A histidine projects from a loop beside a set of strands carrying both hydrophobic and charged side chains. This was the site at which a nanobody was modelled against a BIG2 domain-containing protein from Bacillus manliponensis. All structures and binding effects described here were computed, and none was measured.

Target sequence: MTPLQSKLSSRIATSYAKIYKTPNYHSSLPSSVTPVIGIYVNLEKLKVKIGHTVSVSAAVLPLHATNTKITWKNMHPHIASMKVQGNTATVTGKQAGQAVLIATTADNGFRDLCIVHVQPYMTKRD

Starting nanobody: QVQLVESGGGLVQPRGSLRLSCAASGFIPRFYAYSWYRQAPGKEREMVSTIFISTGATNYSDSVKGRFTISRDNAKNTVYLHMNSLKPEDTAVYYCNAVSRYGDPWGQGTQVTVSS

A model of the two together, with the target as the first chain:
């Protein structure tokens, strides 16, 4: 709860309060809509070697929100490539360096980030 | 709420140098990275350089490696692009971009023109 609230915008905190404290909360179609109140990326830092592949996932909060669609954006495609399936980004290291990945909810536009650290391929301790 | 303002562009001769500045003002959120992009007439906007705030790591496009340097002044909330050995191919509008959890604002751009 607390970590999710620290990631939420003030607009979502206000929406949550309105949903639960509005006198006519259950009197119209809004009661059938569960808004997104946050997003959580399971790895804020992702390490990967050049040529190797790892995955990072995002979750919409609450899980039963009406619109759970998430999009992923890769700000540095020359450093790491990304293939998206649903809420999971599969990341392949291309060049040593760092890249920003951004997950964004379709509903209310919540964002969370993963910083990809692409490491040189090293197979032994020299 | 946050605004990025680029400055330092202008007309310069080949092999000359310029320093671009990108100043953040207003309510400044935590930025994870600053980037310089450029867009020449008739071309797509392309990444030039990125600096990661927590690690200090930098990325450069192949076209500018060894000629351009990105740096940051933490106290001034300002990012610089030091451009050396300028070529006519570097002529473009240069844009500053930054990434936060709340958005990735863009500046309005500054024109760099390298005479041919």
């Amino acid at each position: 709860m607390t970590p999710l609230q620290s990631k939420l915008s003030s607009r979502i905190a206000t929406s949550y309060a309105k949903i639960y404290k509005t006198p006519n909360y259950h009197s119209s179609l809004p009661s059938s809509v569960t808004p997104v109140i946050g997003i959580y990326v399971n790895l804020e830092k992702l390490k990967v070697k050049i040529g190797h592949t790892v995955s990072v996932s995002a979750a919409v909060l609450p899980l039963h929100a009406t619109n759970t669609k998430i999009t992923w954006k890769n700000m540095h495609p020359h450093i790491a490539s990304m293939k998206v399936q649903g809420n999971t980004a599969t990341v392949t290291g291309k060049q040593a360096g760092q890249a920003v990945l951004i997950a964004t909810t379709a509903d209310n536009g919540f964002r969370d980030l993963c910083i990809v650290h692409v490491q040189p391929y090293m197979t032994k301790r020299d | 709420q946050v605004q990025l303002v680029e400055s330092g562009g202008g007309l310069v001769q080949p092999r000359g140098s310029l320093r671009l500045s990108c100043a953040a003002s207003g309510f400044i959120p935590r930025f994870y990275a600053y980037s310089w992009y450029r867009q020449a007439p008739g071309k797509e906007r392309e990444m030039v350089s990125t600096i990661f705030i927590s690690t200090g790591a930098t990325n450069y496009s192949d076209s500018v490696k060894g000629r351009f340097t990105i740096s940051r002044d933490n106290a001034k909330n300002t990012v610089y692009l030091h451009m050396n050995s300028l070529k006519p191919e570097d002529t473009a509008v240069y844009y500053c971009n930054a990434v936060s959890r709340y958005g990735d604002p863009w500046g309005q751009g500054t024109q760099v023109t390298v005479s041919s």

Residues are numbered sequentially along each chain, without an antibody numbering scheme. The histidine, target His76, initially met Thr50 of the binder's CDR2, while CDR3 lay along target Arg111, Asp112 and Leu113. Each step mutated the best design so far and was compared with it.

## Step 1: F52M/N59Q/Y102P

F52M/N59Q/Y102P ranked far lower than the starting design. Binder Phe52 had packed on target Gln98, Ala99 and Val100, and binder Asn59 had rested on Ile79 while hydrogen bonding to the Gln98 backbone. Binder Tyr102 had only grazed Arg111. The variant could not be placed reliably. Losing the ring, lengthening the amide or constraining CDR3 with proline could each have contributed.

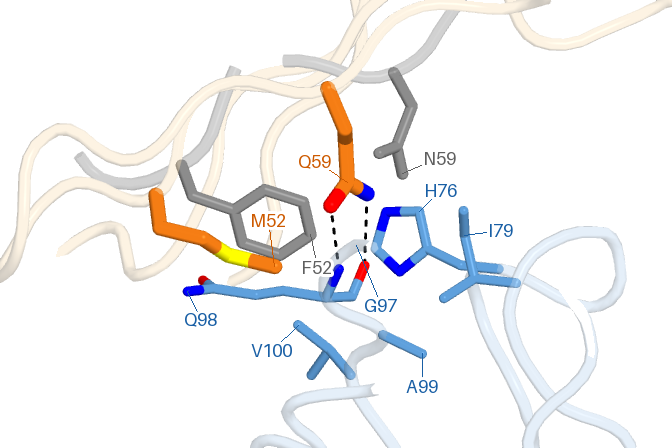
F52M and N59Q near target Ile79, Gln98 and Val100, with old side chains gray, new ones orange and target residues blue. Here and below, any dashes link polar atoms that lie close in one sampled model; a bond that most other predictions lack is treated as absent in the text.

## Step 2: N97V/R101G/G103T

N97V/R101G/G103T, all in CDR3, was predicted to diminish binding sharply. Binder Asn97 had scarcely reached target Met75, but Arg101 had formed a salt bridge with Asp112 and packed on Leu113, and the Gly103 backbone had hydrogen bonded to Arg111. No dependable pose emerged, perhaps because a side chain was lost and the loop's flexibility rearranged.

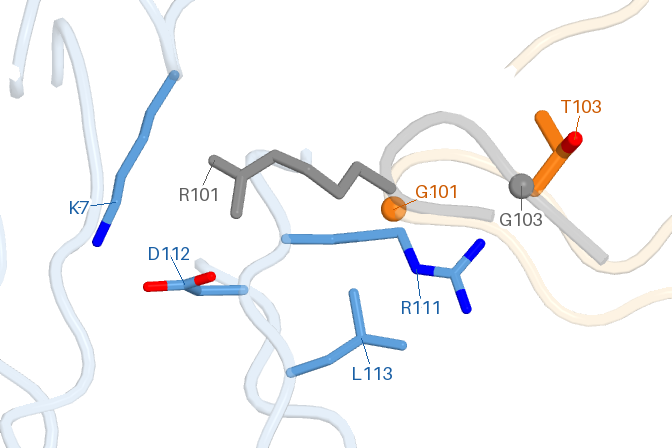
R101G and G103T near target Arg111, Asp112 and Leu113, with the variant laid onto the earlier pose.

## Step 3: T55S

T55S scored above the starting design and was kept. Serine at this CDR2 position preserved threonine's hydrogen bond to target Gln98, and binder Arg101 gained a salt bridge with target Glu44. Removing a methyl group may have let the nanobody settle slightly differently without giving up the hydroxyl.

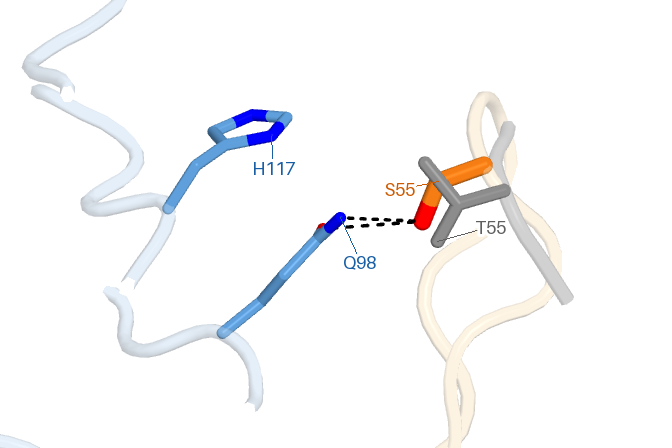
T55S beside target Gln98 and His117.

## Step 4: A33S

A33S ranked far below the T55S design. Alanine and serine at this CDR1 position both just brushed target Val100. The contacts did not explain so large a drop.

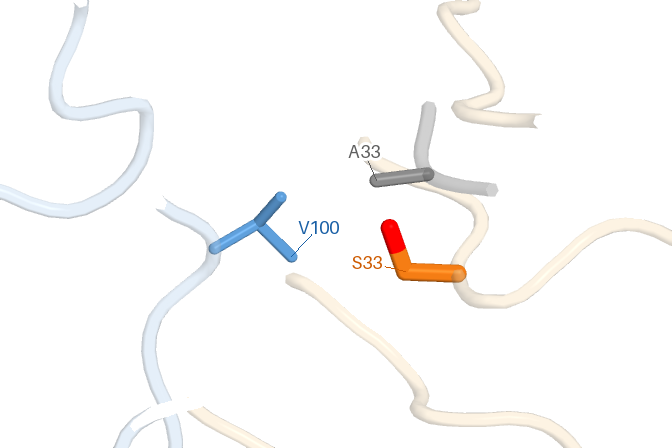
A33S beside target Val100.

## Step 5: S55H

With S55H, predicted binding fell steeply. Binder Ser55 had hydrogen bonded to target Gln98, whereas the histidine variant had no reliable pose. Since threonine and serine both made that bond, the ring was probably too bulky or wrongly shaped to replace a small hydroxyl.

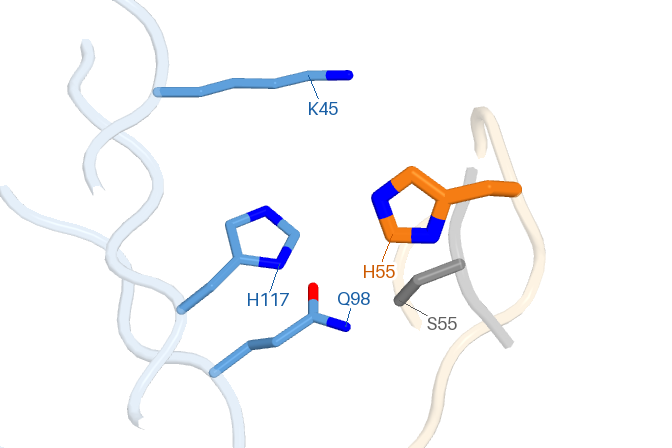
S55H near target Lys45, Gln98 and His117.

## Step 6: Y32L

Y32L scored well below the best design so far. Binder Tyr32 in CDR1 by now touched target Leu113 only lightly, and leucine packed against it more fully. However, binder Ser55 lost its hydrogen bond to Gln98, suggesting that better local packing came at the cost of the fit elsewhere.

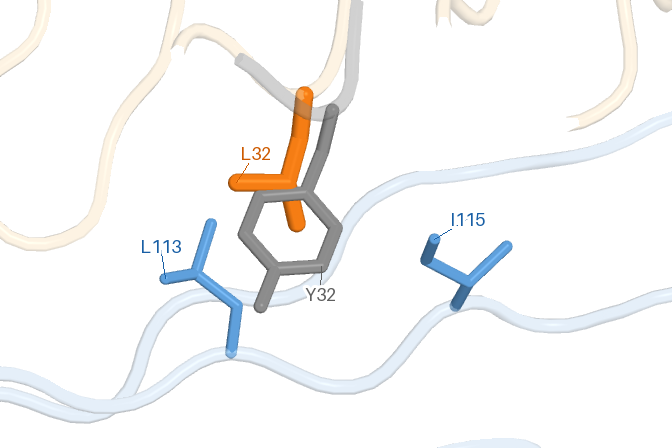
Y32L near target Leu113 and Ile115.

## Step 7: Y32L/S55A/D104Y

Y32L/S55A/D104Y also ranked much lower, and its pose was uncertain. Besides repeating the unfavorable leucine, it removed the binder hydroxyl that bonded to target Gln98 and the CDR3 carboxylate that paired with Arg111. The cost of each loss could not be separated.

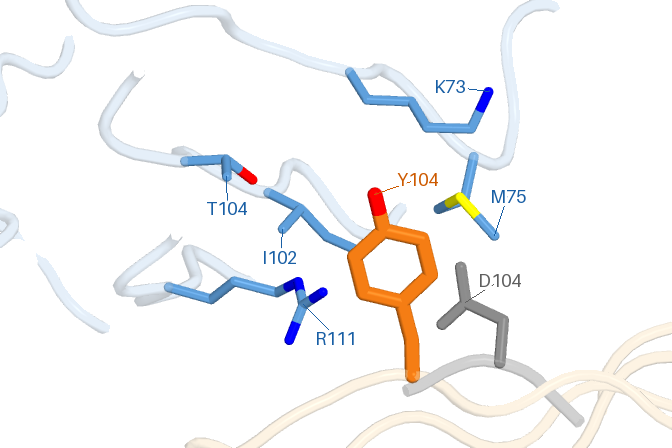
D104Y near target Lys73, Met75 and Arg111.

## Step 8: A33V/R101Y/Y102I

A33V/R101Y/Y102I was predicted to diminish binding greatly. Binder Ala33 and Tyr102 had made only glancing contacts, with target Val100 and Arg111 respectively. Binder Arg101 had bridged to Glu44 and Asp112 and packed on Leu113, though it lay near the like charge of target Arg11. Its replacement was a plausible cause, but the variant gave no trustworthy pose to examine.

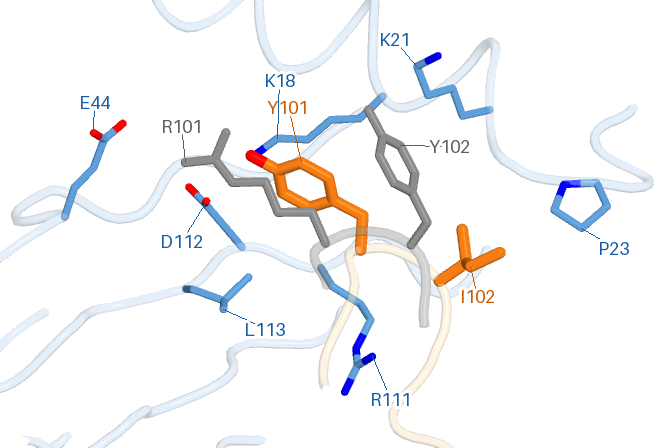
R101Y and Y102I near target Glu44, Arg111, Asp112 and Leu113.

## Step 9: R101S

R101S alone scored far below the best design so far, with no settled placement. Serine lacked both the charge that paired with target Glu44 and Asp112 and the long carbon chain that could cover Leu113. Either loss might have mattered.

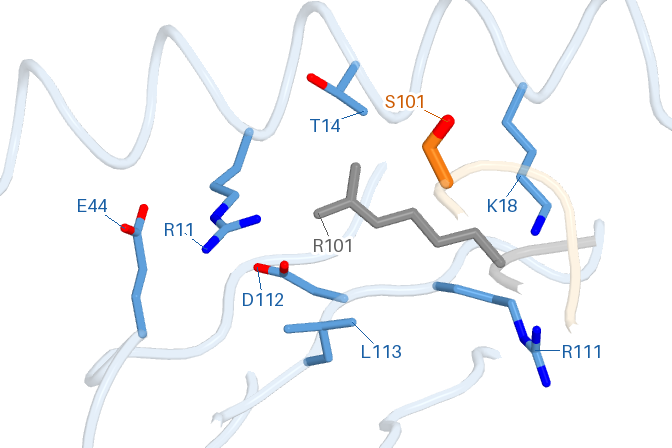
R101S near target Glu44, Asp112 and Leu113.

## Step 10: R101E

Reversing the charge with R101E ranked far lower too, again without a reliable pose. Glutamate might have suited target Arg11, but it would have faced the acidic Glu44 and Asp112, where repulsion was likely.

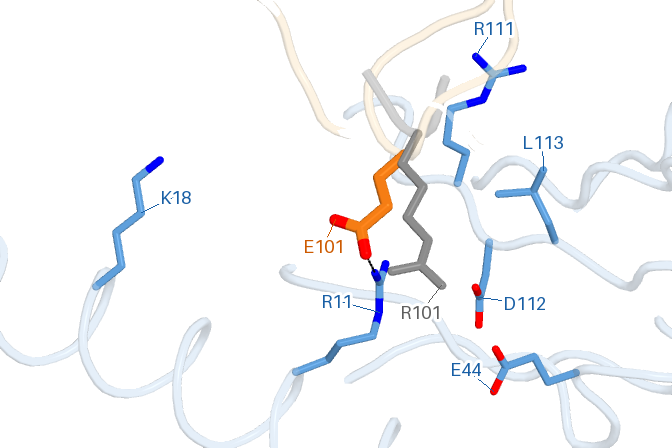
R101E near target Arg11, Glu44 and Asp112.

## Step 11: A33S/R101L/Y102L

A33S/R101L/Y102L was predicted to boost binding and became the best design so far. Binder Leu101 gave up the salt bridges but packed on target Asp112 and Leu113, with no positive charge near Arg11. The backbone of binder Ser100 gained a hydrogen bond to Arg111. Binder Ser33 and Leu102 remained marginal contacts for Val100 and Arg111.

A positive charge at position 101 was therefore dispensable in this setting, and nonpolar packing may have been what arginine and leucine had in common. No single mutation could take the credit, however, and A33S had fared badly alone.

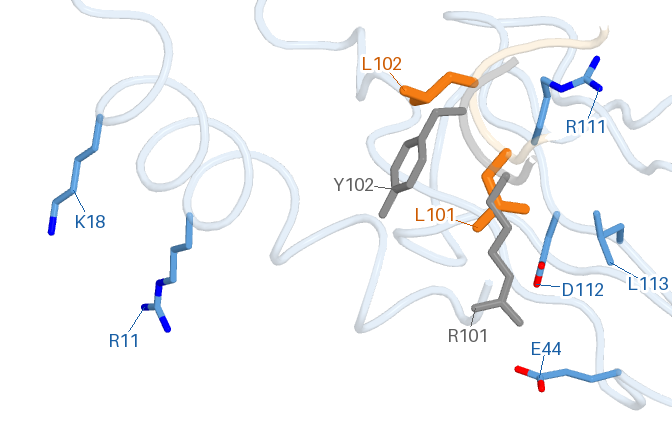
R101L and Y102L near target Arg11, Arg111, Asp112 and Leu113.

## Step 12: L101T

L101T scored far below its leucine parent and could not be positioned with confidence. Shorter and more polar, threonine probably could not reproduce the packing on target Asp112 and Leu113, consistent with the result for serine.

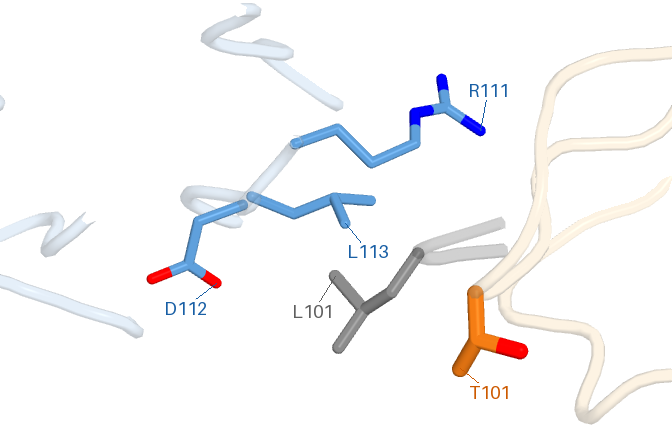
L101T near target Arg111, Asp112 and Leu113.

## Step 13: S54E

S54E ranked higher and was carried forward. Binder Ser54 in CDR2 had made no steady contact, whereas the longer, negatively charged glutamate formed a salt bridge with target Lys45. The gain probably came from adding a charge pair at a previously unused position.

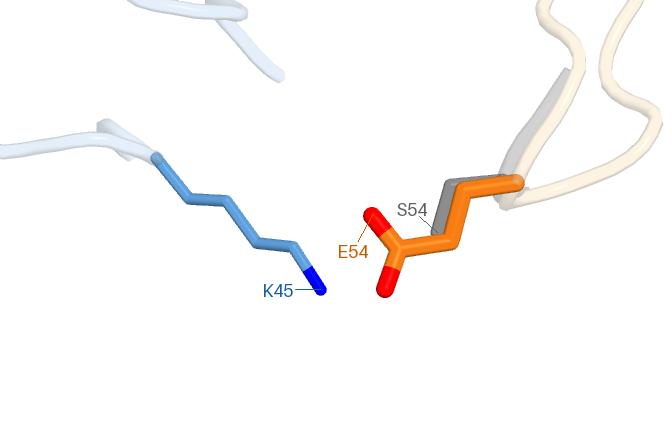
S54E beside target Lys45, with the old binder laid onto the new pose.

## Step 14: A57G/L101R/D104E

A57G/L101R/D104E scored below the S54E design. Binder Gly57 lost most of alanine's packing on target Gln98. Arg101 regained the Asp112 salt bridge and made a backbone hydrogen bond to Arg111, but it lost leucine's packing on Thr14, Asp112 and Leu113 and approached the positive Lys18. Binder Glu104 kept the Arg111 salt bridge, added one to Lys73, and packed on target Met75 and Ile102. These gains apparently did not offset the lost packing and possible repulsion.

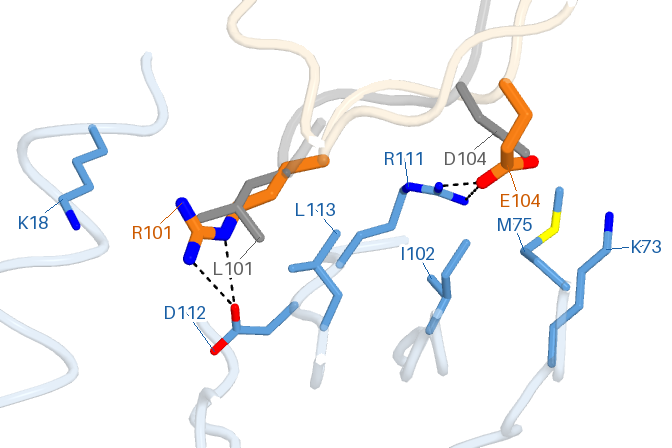
L101R and D104E near target Lys18, Lys73, Arg111 and Asp112.

## Step 15: S35V/T50G/N59G

Predicted binding diminished drastically with S35V/T50G/N59G, and no convincing pose remained. Binder Ser35 had only skimmed target His76, but Thr50 had both packed on it and hydrogen bonded to it. Binder Asn59 had engaged Ile79 and the Gln98 backbone. The two glycines removed these side chains, probably leaving this part of the site unsupported.

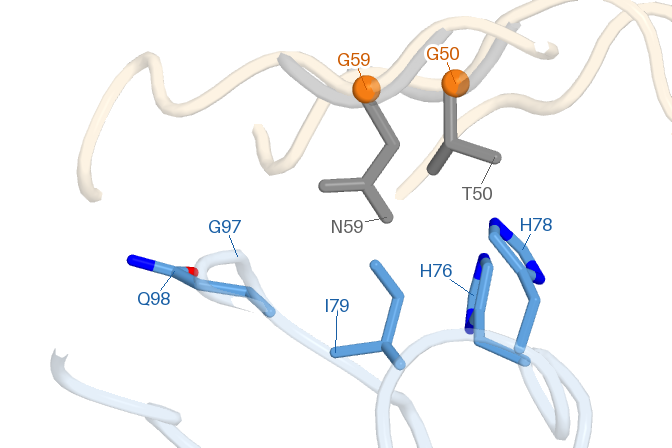
N59G and T50G near target His76, Ile79 and Gln98, with the variant laid onto the earlier pose.

## Step 16: S33W

S33W ranked far lower and lacked a reliable pose. Binder Ser33 had hardly touched target Val100, but a light contact need not mean spare room. Tryptophan may have been too large for a position that had held only alanine or serine in well-defined complexes.

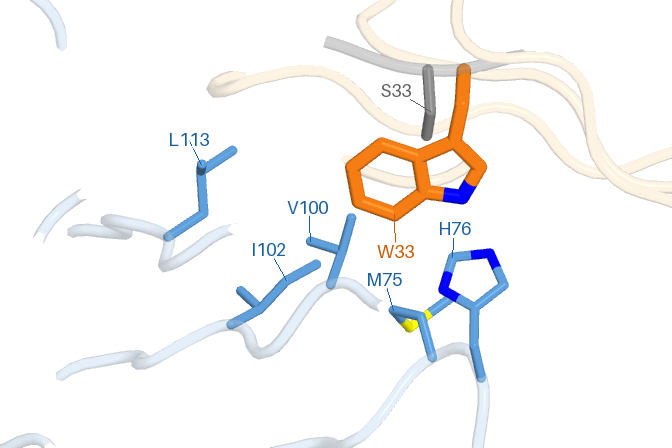
S33W near target Met75, His76, Val100 and Ile102.

## Step 17: Y32V/S35D/S100I

Y32V/S35D/S100I scored far below the best design so far. Binder Val32 packed on target Ile115, whereas tyrosine had packed on Leu113, and binder Asp35 gained a hydrogen bond to His76. Binder Ile100 only grazed Arg111, losing the backbone hydrogen bond that serine had made. Since isoleucine has the same backbone groups, the loss suggested that CDR3 had shifted.

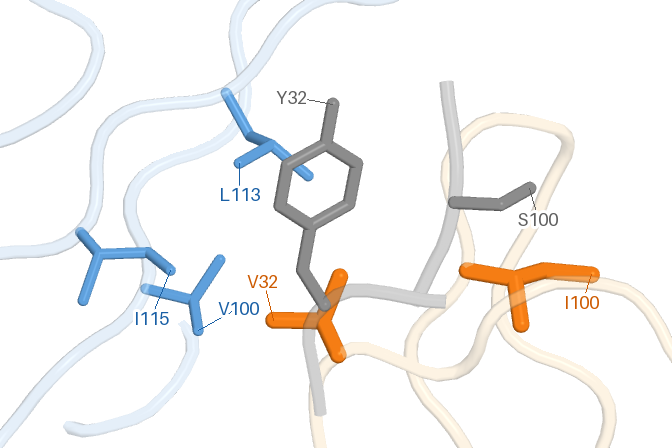
Y32V and S100I near target Val100, Leu113 and Ile115.

## The final design

The best design overall came from step 13 and carried A33S/S54E/T55S/R101L/Y102L. It ranked far higher than the start, with a confidently predicted interface.

Final nanobody: QVQLVESGGGLVQPRGSLRLSCAASGFIPRFYSYSWYRQAPGKEREMVSTIFIESGATNYSDSVKGRFTISRDNAKNTVYLHMNSLKPEDTAVYYCNAVSLLGDPWGQGTQVTVSS

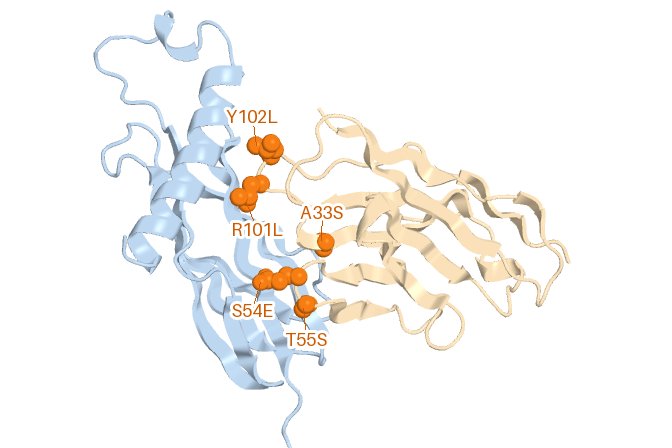
The final complex, with the target pale blue, the binder pale orange and side chains that differ from the start as orange spheres.

## What the target wants

In CDR2, the predictions favored a small hydroxyl at binder position 55 for target Gln98 and a glutamate at 54 for Lys45. Around these, the final design retained Thr50 on His76, Ala57 on Gln98, and Asn59 on Ile79 and the Gln98 backbone. The ring of binder Phe52 covered His76, Gln98, Ala99, Val100 and Ile115. These four retained residues were changed only in combinations, so their individual importance remained uncertain.

In CDR3, the favored arrangement placed leucine at 101 against target Thr14, Asp112 and Leu113, while the binder's Ser100 backbone and acidic Asp104 held Arg111. Binder Val99 on target Ile102, Tyr32 on Leu113 and framework Met47 on His78 completed the packing.

The predictions argued against short polar or acidic side chains at binder position 101, bulky rings at 33 or 55, smaller aliphatic replacements for Tyr32, and stripping CDR2 contacts down to glycine. They favored adding a contact where the existing packing and hydrogen bonds could be preserved.